The target was a HutD family protein from Kineosporiaceae.

Target sequence: MQTVRYAEAAEQRWRNDGGVTRELFRDERWRLSVATIEAAGEFSKFDGLDRVFVVAQGVIELTVNGHVHLLEAGEMLRFTGEDLVSAVPEGEVKAVNVMARRPLRARVRIDQWTSGLALVSLRTLDGYLDVDNSASAEEGRFVVVEEIA

Starting antibody Fv, with heavy (HC) and light (LC) chains each numbered sequentially: VH: DVQLQESGPSLVKPSQTLSLTCSVTGDSNTKRAWSWIRKFPGNRLEYMGFVDSRGKTRYNPSLKSRISITRDTSKNQYYLDLNSVTTEDTATYYCANFALRYWGQGTLVTVSA VL: DIVLTQSPATLSVTPGNSVSLSCRASQSIEDNLHWYQQKSHESPRLLIKYASRLMSGIPSRFSGSGSGTDFTLSINSVETEDFGMYFCQQFYTPPRTFGGGTKLEIK

Predicted starting complex, target first:
Amino acid sequence: MQTVRYAEAAEQRWRNDGGVTRELFRDERWRLSVATIEAAGEFSKFDGLDRVFVVAQGVIELTVNGHVHLLEAGEMLRFTGEDLVSAVPEGEVKAVNVMARRPLRARVRIDQWTSGLALVSLRTLDGYLDVDNSASAEEGRFVVVEEIA
Amino acid sequence: DVQLQESGPSLVKPSQTLSLTCSVTGDSNTKRAWSWIRKFPGNRLEYMGFVDSRGKTRYNPSLKSRISITRDTSKNQYYLDLNSVTTEDTATYYCANFALRYWGQGTLVTVSA
Amino acid sequence: DIVLTQSPATLSVTPGNSVSLSCRASQSIEDNLHWYQQKSHESPRLLIKYASRLMSGIPSRFSGSGSGTDFTLSINSVETEDFGMYFCQQFYTPPRTFGGGTKLEIK
Repeated sequence: MQTVRYAEAAEQRWRNDGGVTRELFRDERWRLSVATIEAAGEFSKFDGLDRVFVVAQGVIELTVNGHVHLLEAGEMLRFTGEDLVSAVPEGEVKAVNVMARRPLRARVRIDQWTSGLALVSLRTLDGYLDVDNSASAEEGRFVVVEEIA
Repeated sequence: DVQLQESGPSLVKPSQTLSLTCSVTGDSNTKRAWSWIRKFPGNRLEYMGFVDSRGKTRYNPSLKSRISITRDTSKNQYYLDLNSVTTEDTATYYCANFALRYWGQGTLVTVSA
Repeated sequence: DIVLTQSPATLSVTPGNSVSLSCRASQSIEDNLHWYQQKSHESPRLLIKYASRLMSGIPSRFSGSGSGTDFTLSINSVETEDFGMYFCQQFYTPPRTFGGGTKLEIK
């Protein structure tokens, strides 16, 4: 198990100044990041990647190809890297992004501490990679990346 | 606990501007977005619009030329102005959060001569 | 605008019996259908979001089902505190719209 502390992860400010991204993991198949969304705007496109967008903290309106979704903490939405997506955050929103290179598919859920390829805490935003059935490193709910296949 | 309360006049004359205030207490998050909704006699509900944390708005197109929603973040207050009212604007007016989870108690505004 | 049509307009029921309230959308809204309760002299309360997700603190006798255009709110074994107005609501496509309501009253 490897721990990636949110506070220590490198921060990349967006070109439109509407937020920042902290990448927790990347390889040739998939990537895991936490976005801090501060202002309304359109999402960047990511050709060949499918996305699972999970709200860790806050409330956000996403419009995906003209259809509106309102996501609160612990809720998620799946869409493609090519979709037309815009967002309206209610203040500052923390979101976990799981992106998988097509044709791979990420299996993602919200759960208490459990085994998985990666866990991200909804409360602290800390990441835990390659988690087995060991004792919990922290309490609460997690984004669980169960499988990339 | 988040609490919302509407305030303003209960009687407005036709052609005047209806002006209401929503005051929010029990909420440390001053960056929420806030909505206005009204309920007509006969129980029909109409979503009027919202204002976000930066003062940007989105209005129901049916009201677009007459409605203004604004905010004063320092007072945690949110305002509805509806211009050129008619008797058809008689309704109970509610403020609510963006997700429509927290609602005020509502205030009845009657438009009559 | 997406029109939500609720039926019946009024539903009379004896406490202890079960009821179903209907909401039909003028076009598909997938699962973007939310149910509110409003009792006399109270503000609306969200019961169910996204057709079937029961809100915390809402009794389990409430349930929701449906997708696309046809949606149902069910109340199993109606209790006296359940009487009042019920509204469906969507925000799949702006503007947000509500149904005309169903009044649940004592028989």

All structures and binding outcomes described here were predicted by computation, and none was measured.

## Design 1: HC Lys56Ile + LC Thr93Ile

In the starting Fv, which served as the reference, HC Lys56 had no stable target contact and LC Thr93 grazed target His67. With isoleucine at both positions, predicted affinity was essentially unchanged, and neither swap was kept. LC Ile93 packed against target His67 without evident benefit, while HC Ile56 stayed unengaged.

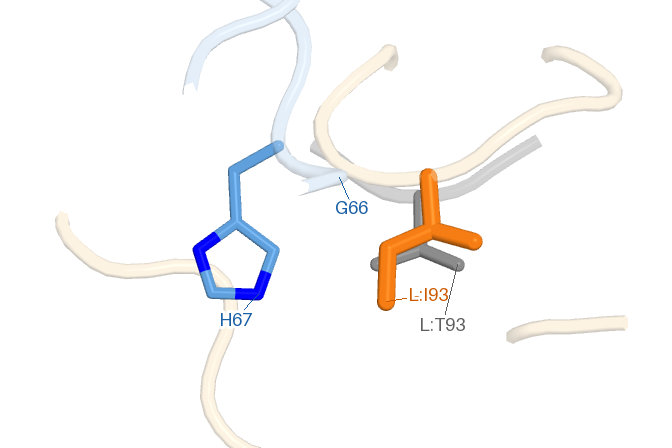
LC Thr93Ile beside target Gly66 and His67, with the old side chain gray, the new one orange and target residues blue. In every panel, a dashed line is a polar contact in that particular model; the text goes by what most predictions agree on, which may be fewer bonds.

## Design 2: LC Thr93Ile + LC Arg96Lys

The swap beside target His67 was paired with one at LC Arg96, a CDR-L3 residue with no consistent target partner. Predicted affinity was far lower. Salt bridges formed from LC Lys96 to target Glu61 and from HC Arg32 to target Glu90, but LC Asn32 lost its hydrogen bond to the target Val68 backbone. These mixed changes did not readily explain the drop.

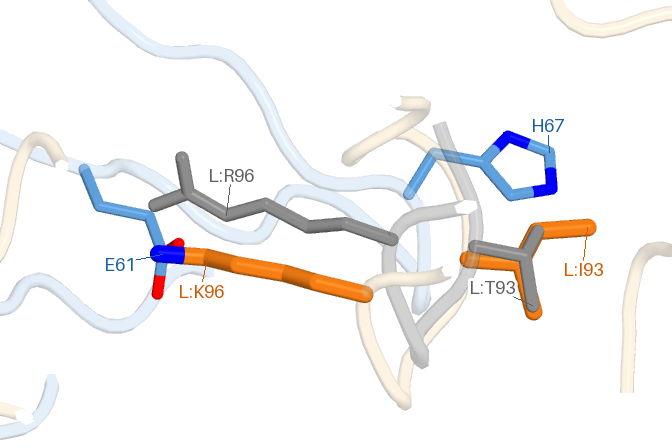
LC Thr93Ile + LC Arg96Lys with target Glu61 and His67.

## Design 3: LC Arg96Lys

Here the unengaged arginine was replaced alone. This also gave far lower predicted affinity, and the Fv could not be placed reliably on the target. The lysine therefore probably accounted for much of the loss in Design 2.

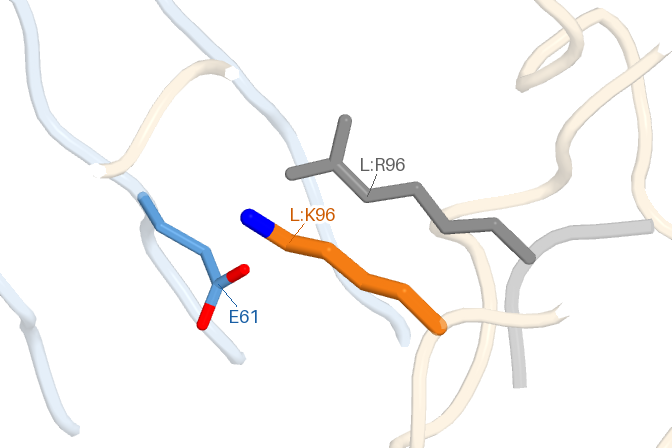
LC Arg96Lys near target Glu61.

## Design 4: HC Phe98Ser + LC Tyr50Leu

HC Phe98 in CDR-H3 lay against target Glu61, Leu70 and Glu90, while LC Tyr50 in CDR-L2 hydrogen-bonded to the target Leu70 backbone. Predicted affinity fell sharply, and the binding geometry became uncertain. Serine offers little packing surface and leucine has no hydroxyl, so either swap could have been responsible.

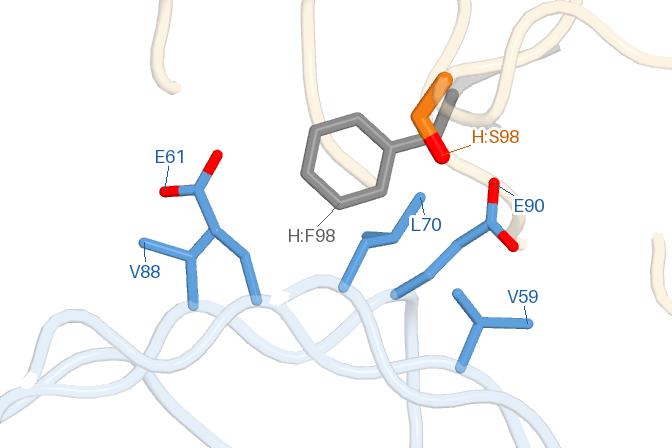
HC Phe98Ser, overlaid on the reference pose, with target Val59, Glu61, Leu70, Val88 and Glu90.

## Design 5: HC Arg54His + HC Arg58Pro

In CDR-H2, HC Arg54 brushed target Ala39 and HC Arg58 formed a salt bridge with target Glu61. Replacing both left predicted affinity far lower, with no dependable model of the complex. Loss of positive charge or backbone strain from proline were plausible causes, but the swaps were not separated.

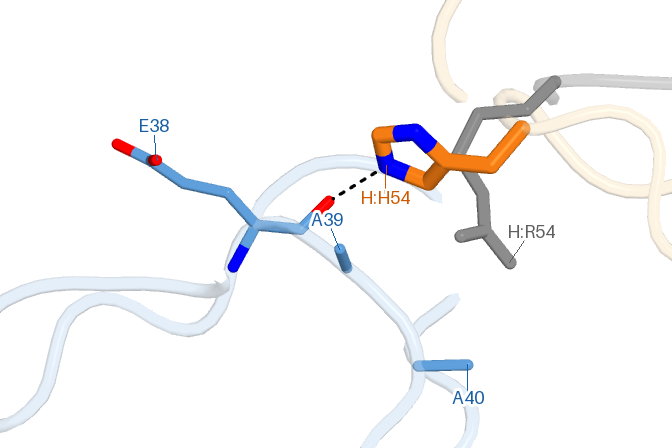
HC Arg54His beside target Glu38, Ala39 and Ala40.

## Design 6: LC Pro95Leu

LC Pro95 in CDR-L3 made no lasting contact with the target. Predicted affinity was higher with leucine, and this design became the reference. The leucine had no stable target partner either, so direct contact did not explain the gain. Releasing proline's backbone constraint may have let the loop settle more favorably.

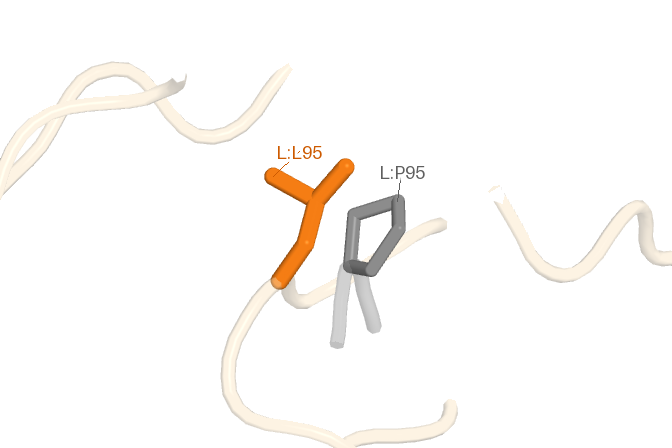
LC Pro95Leu, with no target residue near enough to draw.

## Design 7: LC Arg96Lys

In the new reference, LC Arg96 formed a salt bridge with target Glu61. Lysine lowered predicted affinity in this setting too. It scarcely reached the glutamate, and HC Ala33 and HC Phe98 lost their packing against target Glu90. Arginine's longer reach and broad guanidinium group probably suited the position better.

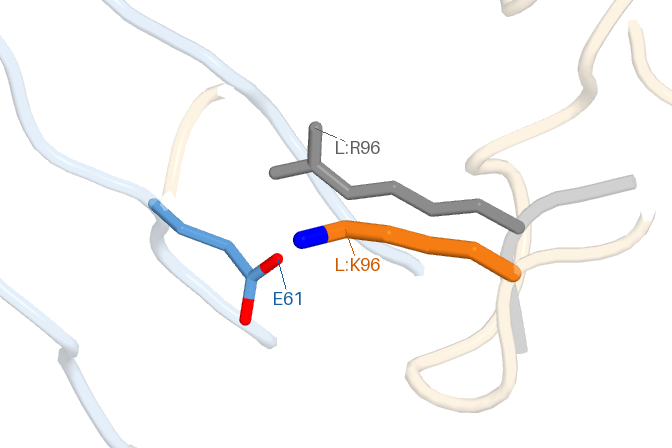
LC Arg96Lys and target Glu61.

## Design 8: HC Asn97Tyr + HC Ala99Lys

Both CDR-H3 residues held target Glu90, HC Asn97 by hydrogen bonding and packing, and HC Ala99 through its backbone. The double swap had far lower predicted affinity and yielded no trustworthy binding arrangement. One or both larger side chains may have crowded the glutamate's site, despite lysine's complementary charge.

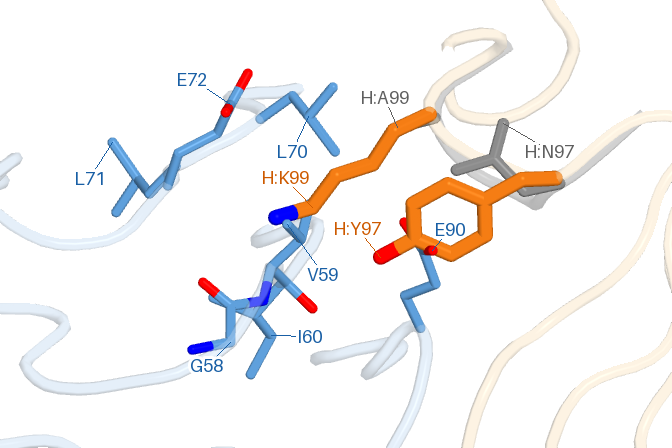
HC Asn97Tyr + HC Ala99Lys, overlaid on the reference pose, with target residues including Val59, Leu70, Glu72 and Glu90.

## Design 9: LC Tyr50Gly

This swap removed the side chain that hydrogen-bonded to the target Leu70 backbone. Predicted affinity was lower. Glycine made no persistent contact, and HC Ala33 no longer packed against target Glu90, suggesting that the tyrosine helped seat the wider interface.

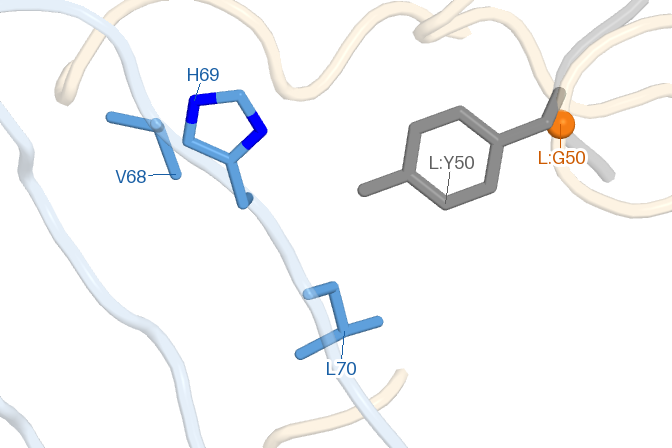
LC Tyr50Gly beside target Val68, His69 and Leu70.

## Design 10: HC Ala33Arg

HC Ala33 in CDR-H1 rested against target Glu90, their backbones joined by a hydrogen bond. With arginine, predicted affinity dropped steeply and the Fv's placement was unresolved. Such a close backbone approach probably left no room for a long side chain.

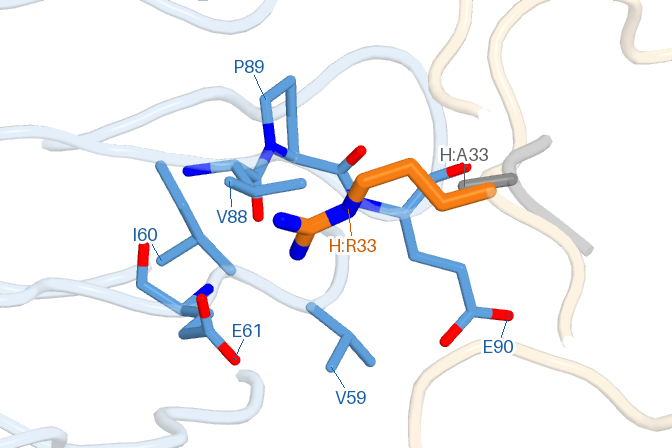
HC Ala33Arg, overlaid on the reference pose, with target Val59 to Glu61 and Val88 to Glu90.

## Design 11: LC Phe91Val

LC Phe91 in CDR-L3 covered target Val68 and Leu70. Valine gave far lower predicted affinity and no well-defined complex. Although still hydrophobic, it was probably too short to cover this nonpolar patch.

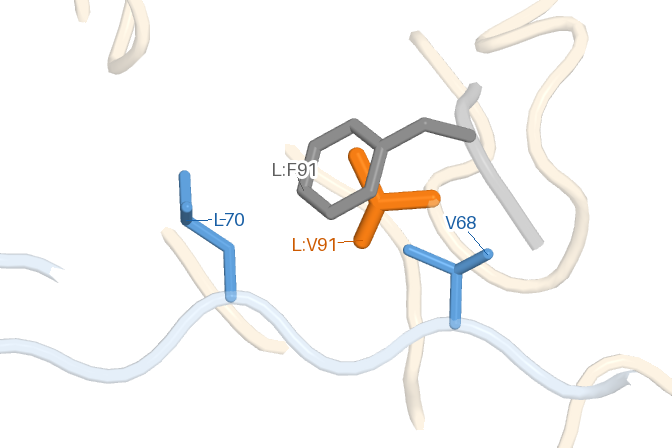
LC Phe91Val with target Val68 and Leu70.

## Design 12: LC Tyr50Phe

The tyrosine bonded to the target Leu70 backbone was changed only by removal of its hydroxyl. Predicted affinity was far lower. The ring packed against that leucine, but the hydrogen bond was gone, as was HC Ala33 packing against target Glu90. Together with Design 9, this pointed to the hydroxyl's importance, although the contacts did not explain why phenylalanine fared worse than glycine.

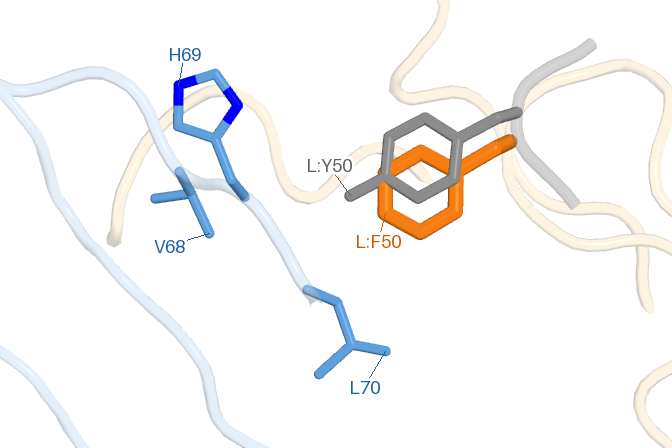
LC Tyr50Phe beside target Val68, His69 and Leu70.

## Design 13: HC Phe50His

HC Phe50 in CDR-H2 sat against target Val88. A large fall in predicted affinity followed the swap. Histidine made no stable target contact, probably because its smaller, more polar ring was a poor match for valine.

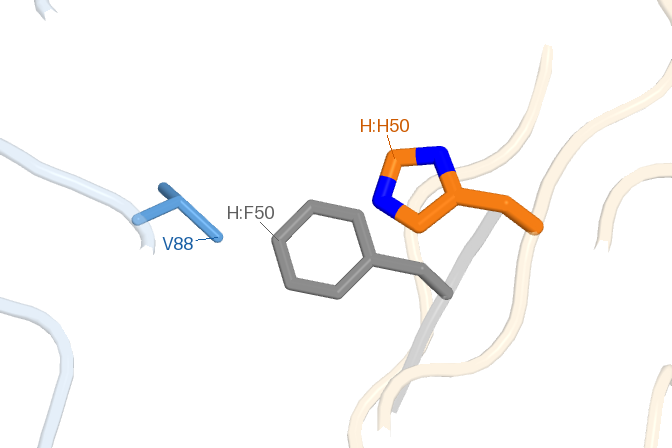
HC Phe50His near target Val88.

## Design 14: LC Tyr92Asn

LC Tyr92 in CDR-L3 packed against and hydrogen-bonded to target His67, and its backbone paired with that of target Val68. Predicted affinity came out far lower. Asparagine preserved the hydrogen bonds but not the packing, and LC Phe91 lost its packing against target Val68. Polar contacts alone apparently could not replace the ring.

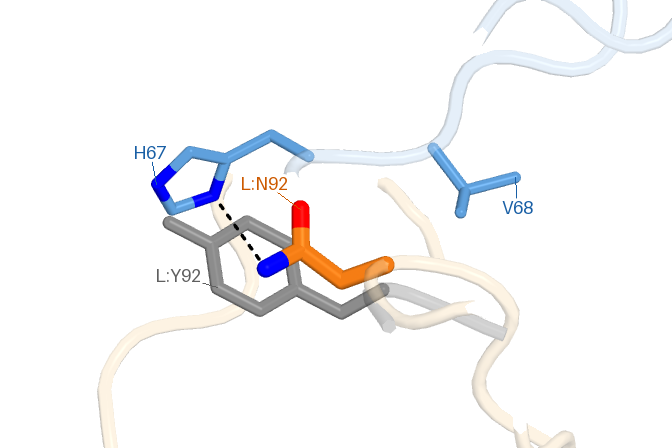
LC Tyr92Asn with target His67 and Val68.

## Design 15: LC Asn32Arg

LC Asn32 in CDR-L1 hydrogen-bonded to the target Val68 backbone. Arginine raised predicted affinity and joined LC Leu95 in the reference. It kept that bond and added one to target His69, while LC Tyr50 gained packing against target Leu70. These gains, perhaps aided by positive charge near an acidic surface, seemed to outweigh losing the LC Lys49 salt bridge to target Glu75 and LC Phe91 packing against target Val68.

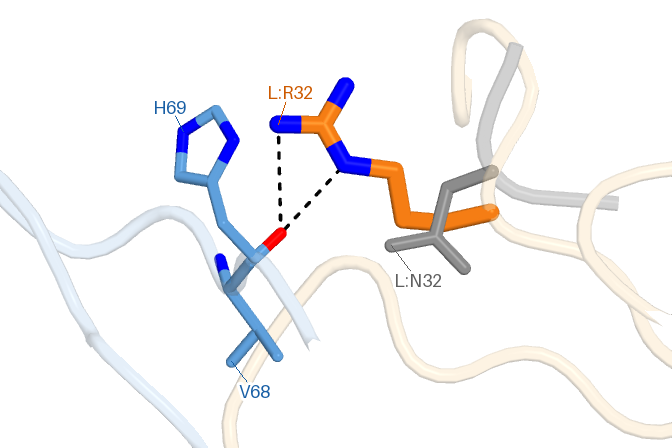
LC Asn32Arg beside target Val68 and His69.

## Design 16: HC Asp52Trp

HC Asp52 in CDR-H2 hydrogen-bonded to the target Ala40 backbone. Predicted affinity was lower with tryptophan. The new residue packed against target Glu38, Ala39 and Pro89 and bonded to that proline's backbone. However, HC Ser53 and HC Arg54 lost their respective hydrogen bonds to the backbones of target Glu38 and Asp17, so the bulky ring may have displaced its neighbors.

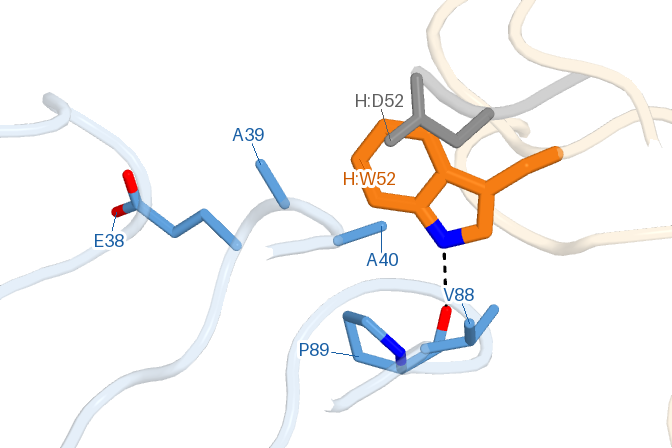
HC Asp52Trp with target Glu38, Ala39, Ala40, Val88 and Pro89.

## Design 17: HC Lys31Asn + HC Phe98Leu

In the reference, HC Lys31 in CDR-H1 formed a salt bridge with target Glu92, and HC Phe98 contacted target Glu61, Val88 and Glu90. The pair gave higher predicted affinity, and both swaps were kept. HC Asn31 only skimmed target Glu90 and Gly91, while HC Leu98 still packed against target Val88 and Glu90. LC Lys49 regained target Glu75, although hydrogen bonds from HC Asp52 to target Ala40 and LC Arg32 to target His69 disappeared. Leucine may have fitted more easily, but neither swap could be credited alone.

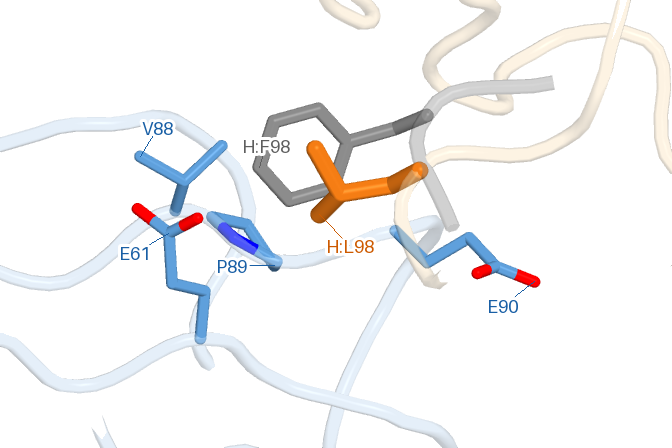
HC Phe98Leu with target Glu61, Val88, Pro89 and Glu90.

## What the predictions favored

Design 17 was the best overall, carrying HC Lys31Asn + HC Phe98Leu + LC Asn32Arg + LC Pro95Leu. Its predicted affinity was far higher than that of the starting Fv, and its interface was modelled with confidence.

Final sequence: VH: DVQLQESGPSLVKPSQTLSLTCSVTGDSNTNRAWSWIRKFPGNRLEYMGFVDSRGKTRYNPSLKSRISITRDTSKNQYYLDLNSVTTEDTATYYCANLALRYWGQGTLVTVSA VL: DIVLTQSPATLSVTPGNSVSLSCRASQSIEDRLHWYQQKSHESPRLLIKYASRLMSGIPSRFSGSGSGTDFTLSINSVETEDFGMYFCQQFYTPLRTFGGGTKLEIK

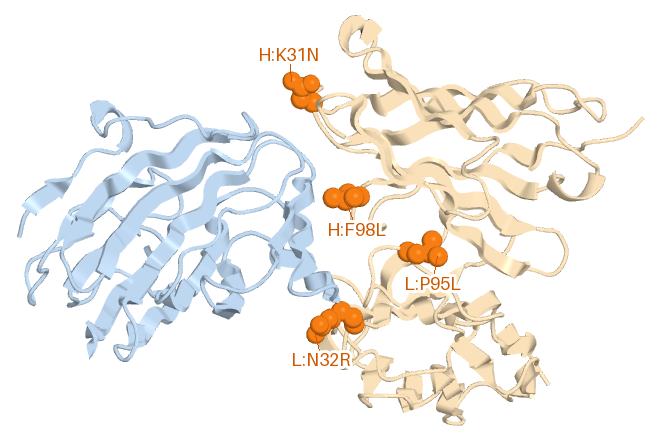
The final complex, with the target pale blue, the binder pale orange and side chains that differ from the start as orange spheres.

Along the target strand from His67 to Leu70, the predictions favored backbone hydrogen bonding combined with aromatic packing: arginine at LC 32, tyrosine at LC 50 and LC 92, and phenylalanine at LC 91. Nearby, leucine was preferred to proline at LC 95.

Around target Val88 and Glu90, they favored hydrophobic HC Phe50 and HC Leu98 alongside compact HC Ala33, HC Asn97 and HC Ala99. Other target glutamates were met by basic side chains: Glu61 by HC Arg58 and LC Arg96, Glu72 by LC Lys49, Glu75 by LC Lys49 and LC Arg53, and Glu38 by HC Arg54.

The swaps to avoid, by these predictions, were those that removed the LC Tyr50 hydroxyl, shrank the aromatic residues at HC 50, LC 91 or LC 92, put lysine at LC 96, or added bulk at HC 52. Large side chains at the compact positions around target Glu90 were also disfavored, even when positively charged.